Engineer: The target is a tail assembly chaperone from Hyphomicrobiales, possibly just one domain of it. Proteins of this kind help phage tails assemble.
Target sequence: MTIYATFTEDGFPKGFYATELFGEKTRPVYGEAPEPTEENPHPEAPIIGQEPNPECKIPPEAIEITTGQWNEFLDNQGARRWDNGRVVEYTPPAIEPVTIIPAVTLWERLTEAEAEQVNVVMATQPFRTRQIFLTANTFRSDHELWPLLVQIATDQFGEERAAELLTDPSEPVANS
The binder is a 79-residue minibinder.
Starting binder sequence: SKEEVIKILKEMKDEYSDDKEAVKLAEELIKKVEKIPDERLEKYSERLIKVYNNAGDEENPQYAINKMFRILKEIDEEQ

Predicted complex (target, then binder):
Amino acid sequence: MTIYATFTEDGFPKGFYATELFGEKTRPVYGEAPEPTEENPHPEAPIIGQEPNPECKIPPEAIEITTGQWNEFLDNQGARRWDNGRVVEYTPPAIEPVTIIPAVTLWERLTEAEAEQVNVVMATQPFRTRQIFLTANTFRSDHELWPLLVQIATDQFGEERAAELLTDPSEPVANS
Amino acid sequence: SKEEVIKILKEMKDEYSDDKEAVKLAEELIKKVEKIPDERLEKYSERLIKVYNNAGDEENPQYAINKMFRILKEIDEEQ
């Protein structure tokens, strides 16, 4: 049994594909069986080559890994990545609290005047960026566009007001 | 039991229905489990169920299903 794996650009596993389950990448090509004899009345045809197996479901980009490497990934989820033919340790970044703000909460925090300022600024953004902000159900601090959101809020309203607007609504209230 | 393991794999197949590779993997494991004698599978069924119960909100279904496959490979190695 051979194991294949696919990886992200950063070397994290996307899928594992055992040949037992997904088929072998090649299959044997058989030559002619030898003449039967009394000692070997049913001779087997020799294997004379290999050809691609059309029944194989393993992605062509998948890379062969050892059973040991497969076990290392499975036993250390999130702490291993693939690097130049090797399984290497990966230490996740220290977990900072993720701020998650429902989109409706953000808009409700804005005054009408502030909302109009946001509208004007959003009109200057690339179309795809504007659509992401307008259609998002939540705004998350781990999203790639979060720094832009912080920058816009700070530029328009100052650091103190921006911090108020971007406060996670799930944070505990000290005097409740 | 064998029936519980097959039920779990079918639930995983339905749960991850948008992930074609996870569905295919679950289907292949169901076929493998169906071929294993009930008596032999019973020794491992609690471990297989535990993998499913611990999988919760894992990001990648491939890990849970592959851990179950790895347990099933131990049965093959007994012979």
What does the site look like?

Analyst: It combines a strand, K14 to A18, with two helical stretches, E20 to F22 and W70 to D75, plus loop residues M1, P13, K57, P59 and Q77. Much of it is greasy or aromatic (F16, Y17, L21, F22, W70, L74), with charges around it: E20 and D75 negative, K14 and K57 positive. The binder covers it with helix 2, helix 4 and the loop before helix 4. The structures and the changes in binding are all a computational model's predictions; nothing here is an observation.

Engineer: The first candidate is Y63F, on helix 4. What is Y63 doing?

Analyst: It rests on the target's F16, L74 and Q77, with no hydrogen bond from its hydroxyl. The mutation is predicted to be tolerated, with no real change, so the starting design remains the current lead. F63 touches P13, L74 and Q77. The ring probably matters more here than the hydroxyl.

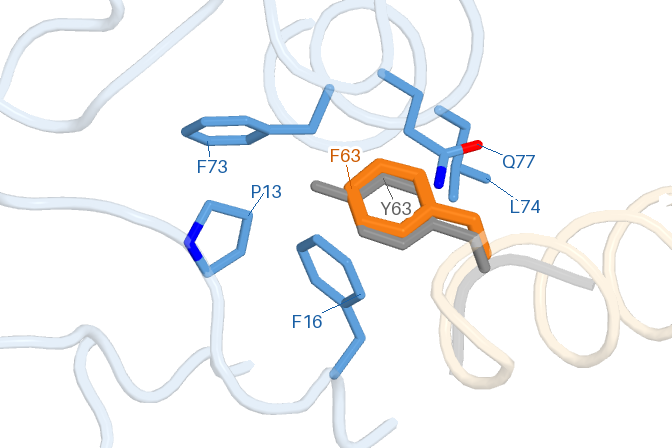
Y63F, with the old side chain in gray, the new one in orange and the target's P13, F16, F73, L74 and Q77 in blue. These views use one predicted model apiece and draw its polar contacts as dashes; the description keeps to bonds found in a majority of the models.

Engineer: Next is N60V + Q62W + R70V, again on the starting design. What is being replaced?

Analyst: Three polar contacts. N60, in the loop, hydrogen-bonds to the backbone of the target's P13 and K14. Q62 sits on G15 and bonds to the backbone of F16. R70 lies against W70 and L74, bonds to N71 and forms a salt bridge with D75. The candidate is computed to be strongly unfavorable, and the lead is unchanged. The model finds no reliable placement, so there are no new contacts to read. Losing the positive charge opposite D75 may contribute, but the three changes can't be separated.

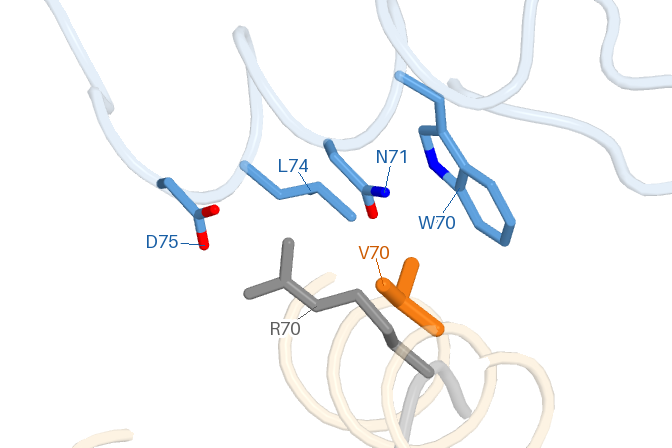
R70V, shown with the target's W70, N71, L74 and D75.

Engineer: K73A cuts a long helix 4 side chain down to a stub. What does it remove?

Analyst: K73 touches the target's M1 and pairs with the negative charge of E20. Even so, the mutation is predicted to be tolerated, about level with the lead, which stays. A73 has no steady contact with the target, and some hydrogen bonds from N60 and Q62 disappear as well. One plausible reason is that K32, on helix 2, also pairs with E20, making the second lysine partly redundant.

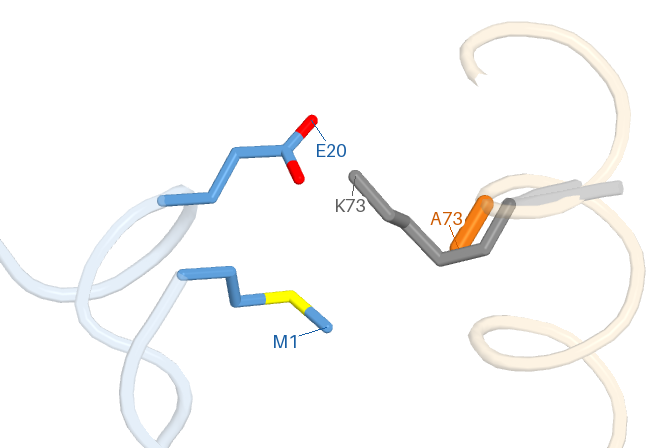
K73A, shown with the target's M1 and E20.

Engineer: Then E58R + N66H + R70K, still on the starting design. R70K at least keeps the charge.

Analyst: It does. E58, in the loop, has no steady contact to lose. N66 nestles among the target's F16, W70 and L74 and hydrogen-bonds to W70, while R70 has the contacts already described. This candidate is predicted to be severely damaging and is dropped. Again the model can't place it with confidence. If R70K plays a part, positive charge alone is not enough at that position, but N66H or E58R could equally be responsible.

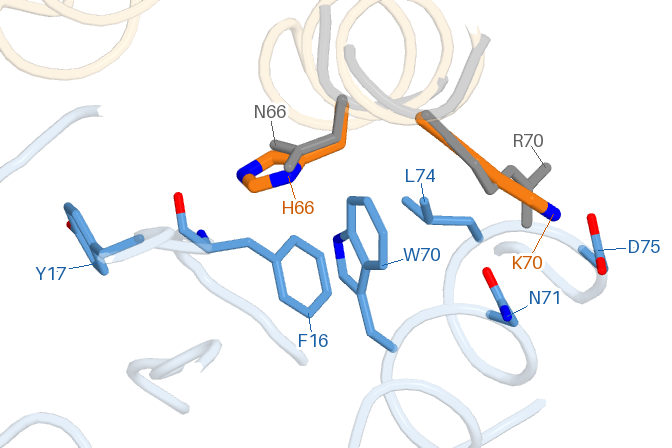
N66H and R70K, with the variant laid onto the earlier design's pose, beside the target's F16, Y17, W70, N71, L74 and D75.

Engineer: E28N is a single change on helix 2. What is E28 touching?

Analyst: Only the target's L21, by packing. The mutation is computed to be favorable, a plain improvement, and N28 is carried forward in the new current lead. It keeps the L21 packing and adds a side-chain hydrogen bond to that residue's backbone. The likely reason is that a neutral amide suits this spot better than a negative charge, with E20 next door on the target.

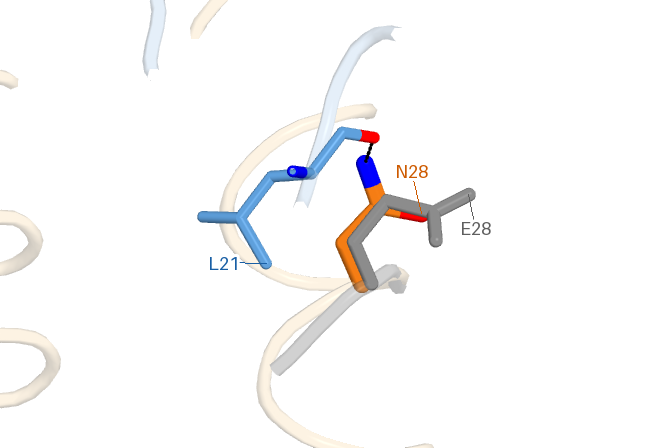
E28N, shown with the target's L21.

Engineer: On that lead comes K32R + N66D + K73R. Two of these keep their charge and one gains a negative charge.

Analyst: K32 and K73 both pair with the target's E20, and K73 also touches M1. N66 sits on F16 and L74 and hydrogen-bonds to W70. The candidate is predicted to be damaging, and the lead stands. Both arginines keep the salt bridges, whereas D66 keeps its packing but loses the bond to W70. That makes N66D the natural suspect, though the trial doesn't isolate it.

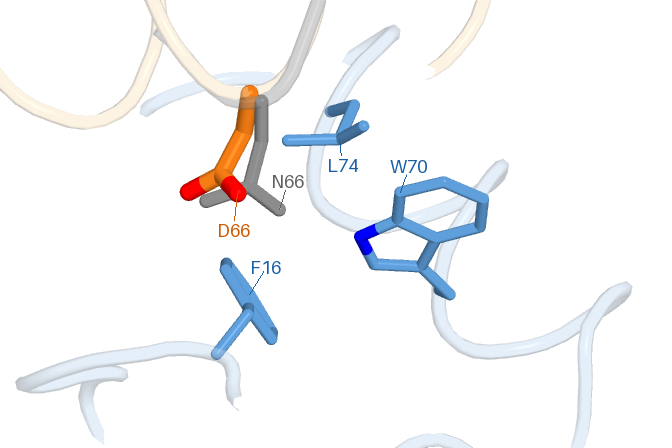
N66D, shown with the target's F16, W70 and L74.

Engineer: N66A + K73M now takes the polar groups away from both positions.

Analyst: The old contacts are the ones just described: N66 with the target's F16, L74 and W70, and K73 with M1 and E20. The pair is computed to be unfavorable, so the lead is kept. A66 reaches only L74, while M73 covers M1 and W70. Alanine is small and can't hydrogen-bond through its side chain, which may leave a gap near W70. Still, the loss can't be assigned to one mutation.

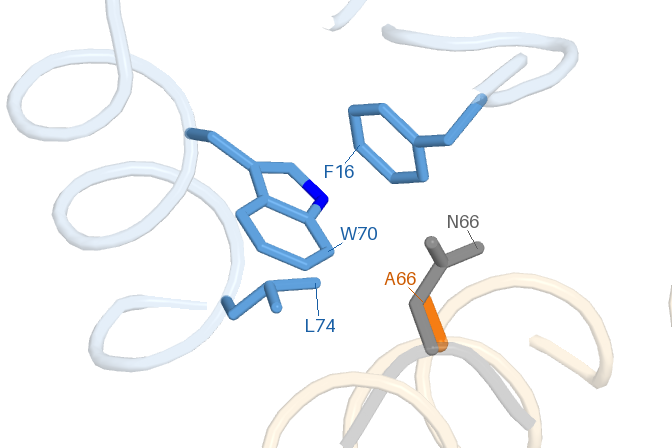
N66A, shown with the target's F16, W70 and L74.

Engineer: What about larger, greasier side chains, as in N66M + K67F?

Analyst: N66 has the same contacts as before, and K67 lies on the target's L74. The candidate is predicted to be severely damaging and is not carried forward. M66 packs on F16 and W70, and F67 stays on L74, so there is no shortage of contact. What is missing is N66's hydrogen bond to W70, and extra bulk may also fit poorly. The contacts don't settle which mutation does the harm.

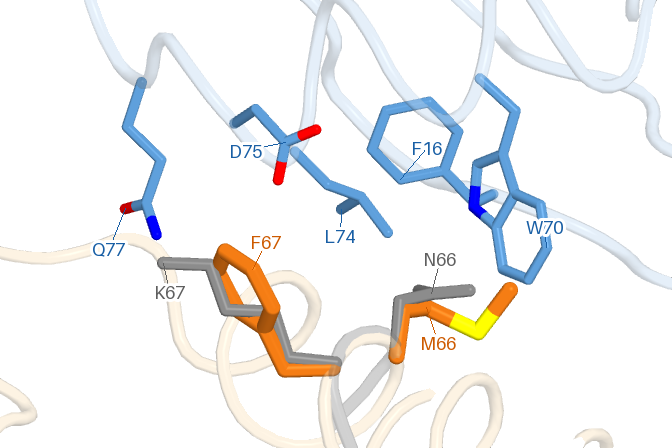
N66M and K67F, shown with the target's F16, W70, L74, D75 and Q77.

Engineer: N28H + F69L is next. What does F69 cover?

Analyst: A great deal: the target's M1, A18, E20, L21 and W70. N28 packs on L21 and bonds to its backbone. Together the changes are computed to be unfavorable, and the lead holds. L69 touches only L21, and H28 keeps its packing but not its hydrogen bond. The likely reason is that leucine is smaller than phenylalanine and not aromatic, so it fills the pocket less well, though N28H may share the blame.

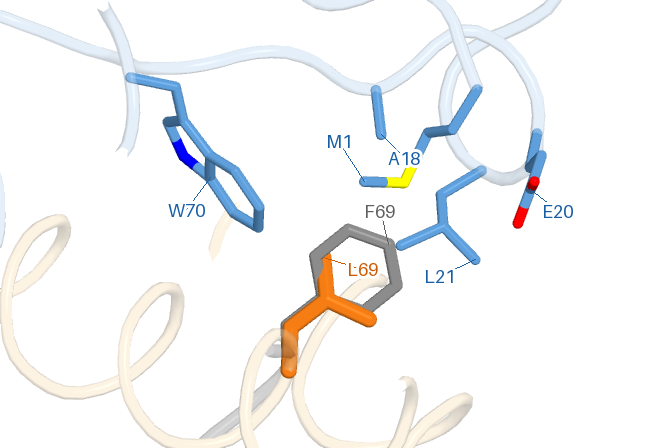
F69L, shown with the target's M1, A18, E20, L21 and W70.

Engineer: E21D + E59T shortens one acid and removes another.

Analyst: E21, on helix 2, packs on the target's Y17. E59, in the loop, packs on Q77 and hydrogen-bonds to it. The pair is predicted to be tolerated, roughly equal to the lead, which is retained. D21 still packs on Y17 and gains a hydrogen bond to it, while T59 only grazes Q77. A gain at one position may be offsetting a loss at the other, but that is a guess.

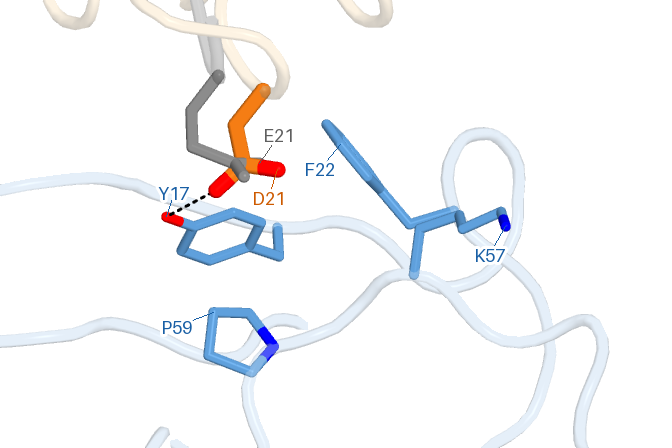
E21D, shown with the target's Y17, F22, K57 and P59.

Engineer: E21K reverses the charge at that same helix 2 position, on its own.

Analyst: The starting point is again E21 against the target's Y17. The mutation is computed to be unfavorable, and E21 stays in the lead. K21 touches both Y17 and P59, so the contacts alone don't explain the drop. The change of charge may: an acid may suit this edge better, with the target's K57 in the same area.

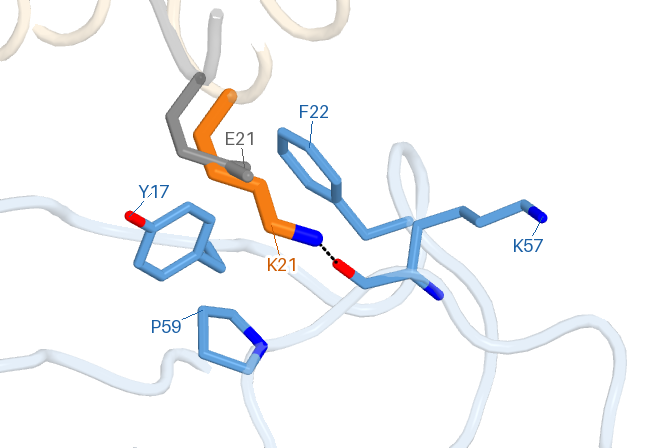
E21K, shown with the target's Y17, F22, K57 and P59.

Engineer: N66F, also alone, puts an aromatic ring among the target's own aromatics.

Analyst: N66 is still packing on F16 and L74 and bonding to W70. The mutation is predicted to be strongly damaging, and the lead is unchanged. F66 packs on F16, Y17, A18, W70 and L74, more of the target than asparagine reached. Here the result belongs to one change: added aromatic contact doesn't make up for a much larger side chain that can't hydrogen-bond to W70.

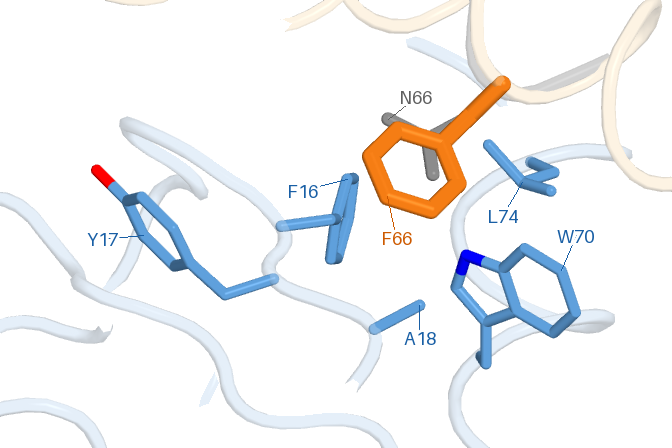
N66F, shown with the target's F16, Y17, A18, W70 and L74.

Engineer: N60H + N66A + R70Q is another triple. What does each residue hold in the current lead?

Analyst: N60 only brushes the target's P13, K14 and Q77. N66 has its usual contacts, and R70 still packs on W70 and L74, bonds to N71 and pairs with D75. The candidate is computed to be strongly unfavorable and is left behind. No trustworthy pose emerges, so new contacts can't be described. Glutamine is polar but uncharged and can't replace the salt bridge to D75, which is one possible reason among three changes.

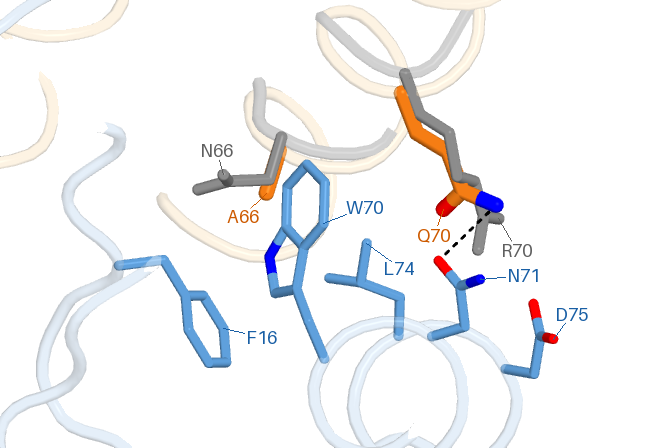
R70Q and N66A, shown with the target's F16, W70, N71, L74 and D75.

Engineer: N66Y + K67L + R70V changes three helix 4 neighbors at once.

Analyst: N66 and R70 hold the contacts just given, and K67 lies on the target's L74. The prediction is severely damaging, so the lead survives again. The model can't settle on a placement here either. The candidate swaps two positive charges and a small amide for bulkier or greasier groups, and the lost charge opposite D75 may matter. No single mutation can be blamed.

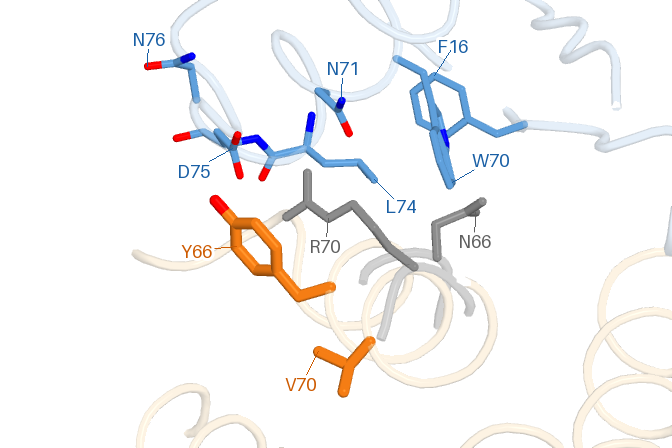
N66Y and R70V, with the variant laid onto the earlier design's pose, beside the target's F16, W70, N71, L74, D75 and N76.

Engineer: L25A + Q62M + Y63F trims helix 2 and makes the start of helix 4 greasier.

Analyst: L25 packs on the target's F22. Q62 sits on G15 and bonds to the backbone of F16, and Y63 touches F73, L74 and Q77. The combination is predicted to be advantageous, a plain gain, and all three mutations enter the new lead. A25 still meets F22, M62 covers G15, F16 and Y17, and F63 reaches P13, F16, L74 and Q77. Greasier side chains probably suit this surface, but the credit belongs to the set.

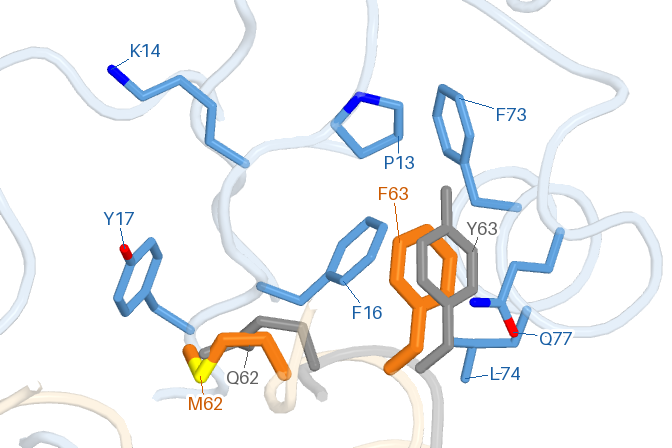
Y63F and Q62M, shown with the target's P13, K14, F16, Y17, F73, L74 and Q77.

Engineer: Building on that, E21D + K73M brings back two mutations seen earlier in other company.

Analyst: In this lead, E21 packs on the target's Y17 and hydrogen-bonds to it, while K73 touches M1 and pairs with E20. The pair is computed to be favorable, again plainly, and both changes are carried forward. D21 keeps its bond to Y17 and also packs on F22, and M73 lies on M1 and W70. Methionine may suit those greasy neighbors, with K32 still pairing with E20, but neither mutation is isolated.

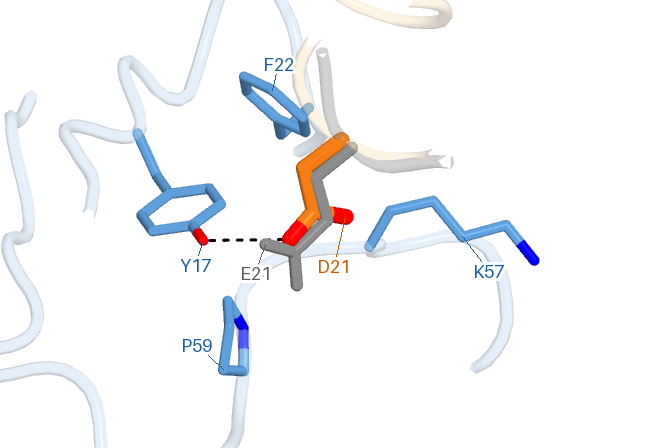
E21D, shown with the target's Y17, F22, K57 and P59.

Engineer: K24T shortens a helix 2 lysine. Does K24 earn its place?

Analyst: It packs on the target's F22 and K57. The mutation is predicted to be tolerated, with no clear difference, so the lead keeps K24. T24 still touches F22 but no longer reaches K57. Two positive charges gain little from each other, which may be why losing that contact costs so little.

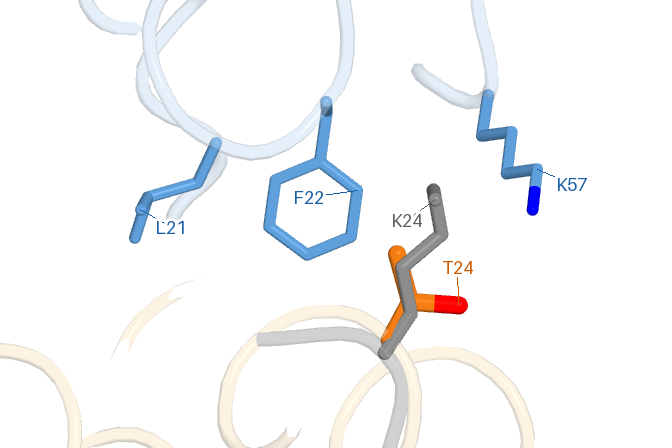
K24T, shown with the target's L21, F22 and K57.

Engineer: And N60D, in the loop?

Analyst: N60 hydrogen-bonds to the backbone of the target's K14. The mutation is computed to be unfavorable, and N60 stays. D60 barely meets K14 and Q77 and loses that bond, a likely part of the cost. It can't be the whole story, because E28N came out ahead despite losing the same bond.

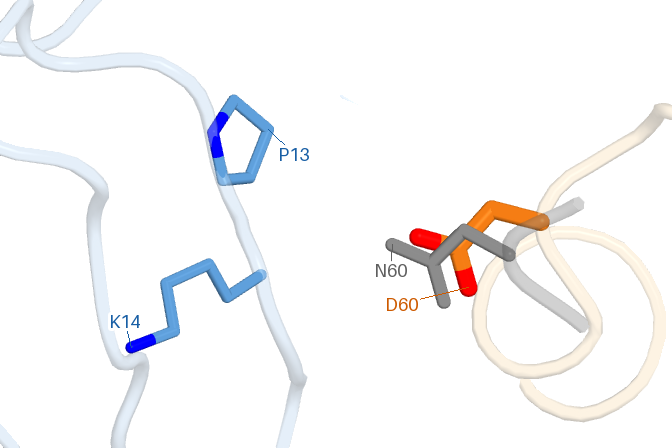
N60D, shown with the target's P13 and K14.

Engineer: So which design finishes as the overall best?

Analyst: The one carrying E21D, L25A, E28N, Q62M, Y63F and K73M, predicted to be far better than the start.
Final binder sequence: SKEEVIKILKEMKDEYSDDKDAVKAAENLIKKVEKIPDERLEKYSERLIKVYNNAGDEENPMFAINKMFRILMEIDEEQ

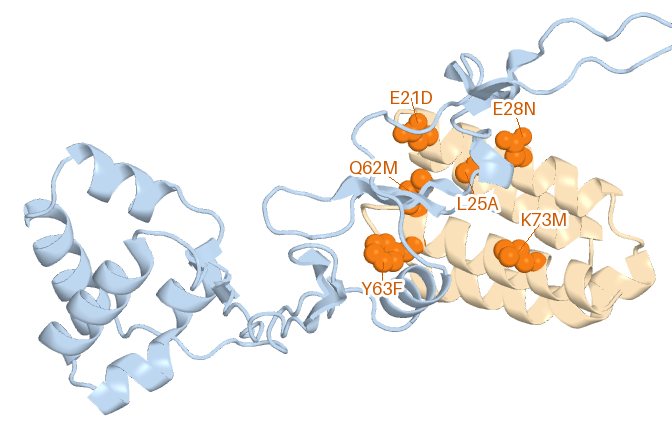
The whole final complex, with the target in pale blue, the binder in pale orange and the side chains that differ from the start as orange spheres.

Engineer: What does this target want from a binder?

Analyst: The predictions favor a greasy core edged with well-placed polar groups. On helix 4, position 66 wants a small amide that can bond to the target's W70. Phenylalanine fails there on its own, and every other replacement sits in a losing combination. Position 69 appears to want a full aromatic ring, and position 70 an arginine for D75, though neither was tested alone. Methionine at 62 and phenylalanine at 63 suit the F16 and L74 surface as part of a winning set. Position 73 is more forgiving: alanine is tolerated, and methionine does well alongside D21.

On helix 2, position 21 favors a short acid near Y17 and disfavors lysine. Position 28 favors asparagine over glutamate, position 25 accepts alanine within the winning set, and position 24 is flexible. K32 supplies positive charge for E20. In the loop, position 60 favors asparagine over aspartate.

What to avoid is bulk at 66, a reversed charge at 21, and the assumption that more contact means better predicted binding. One blemish remains untested: the binder's D76 sits near the target's E20, negative beside negative.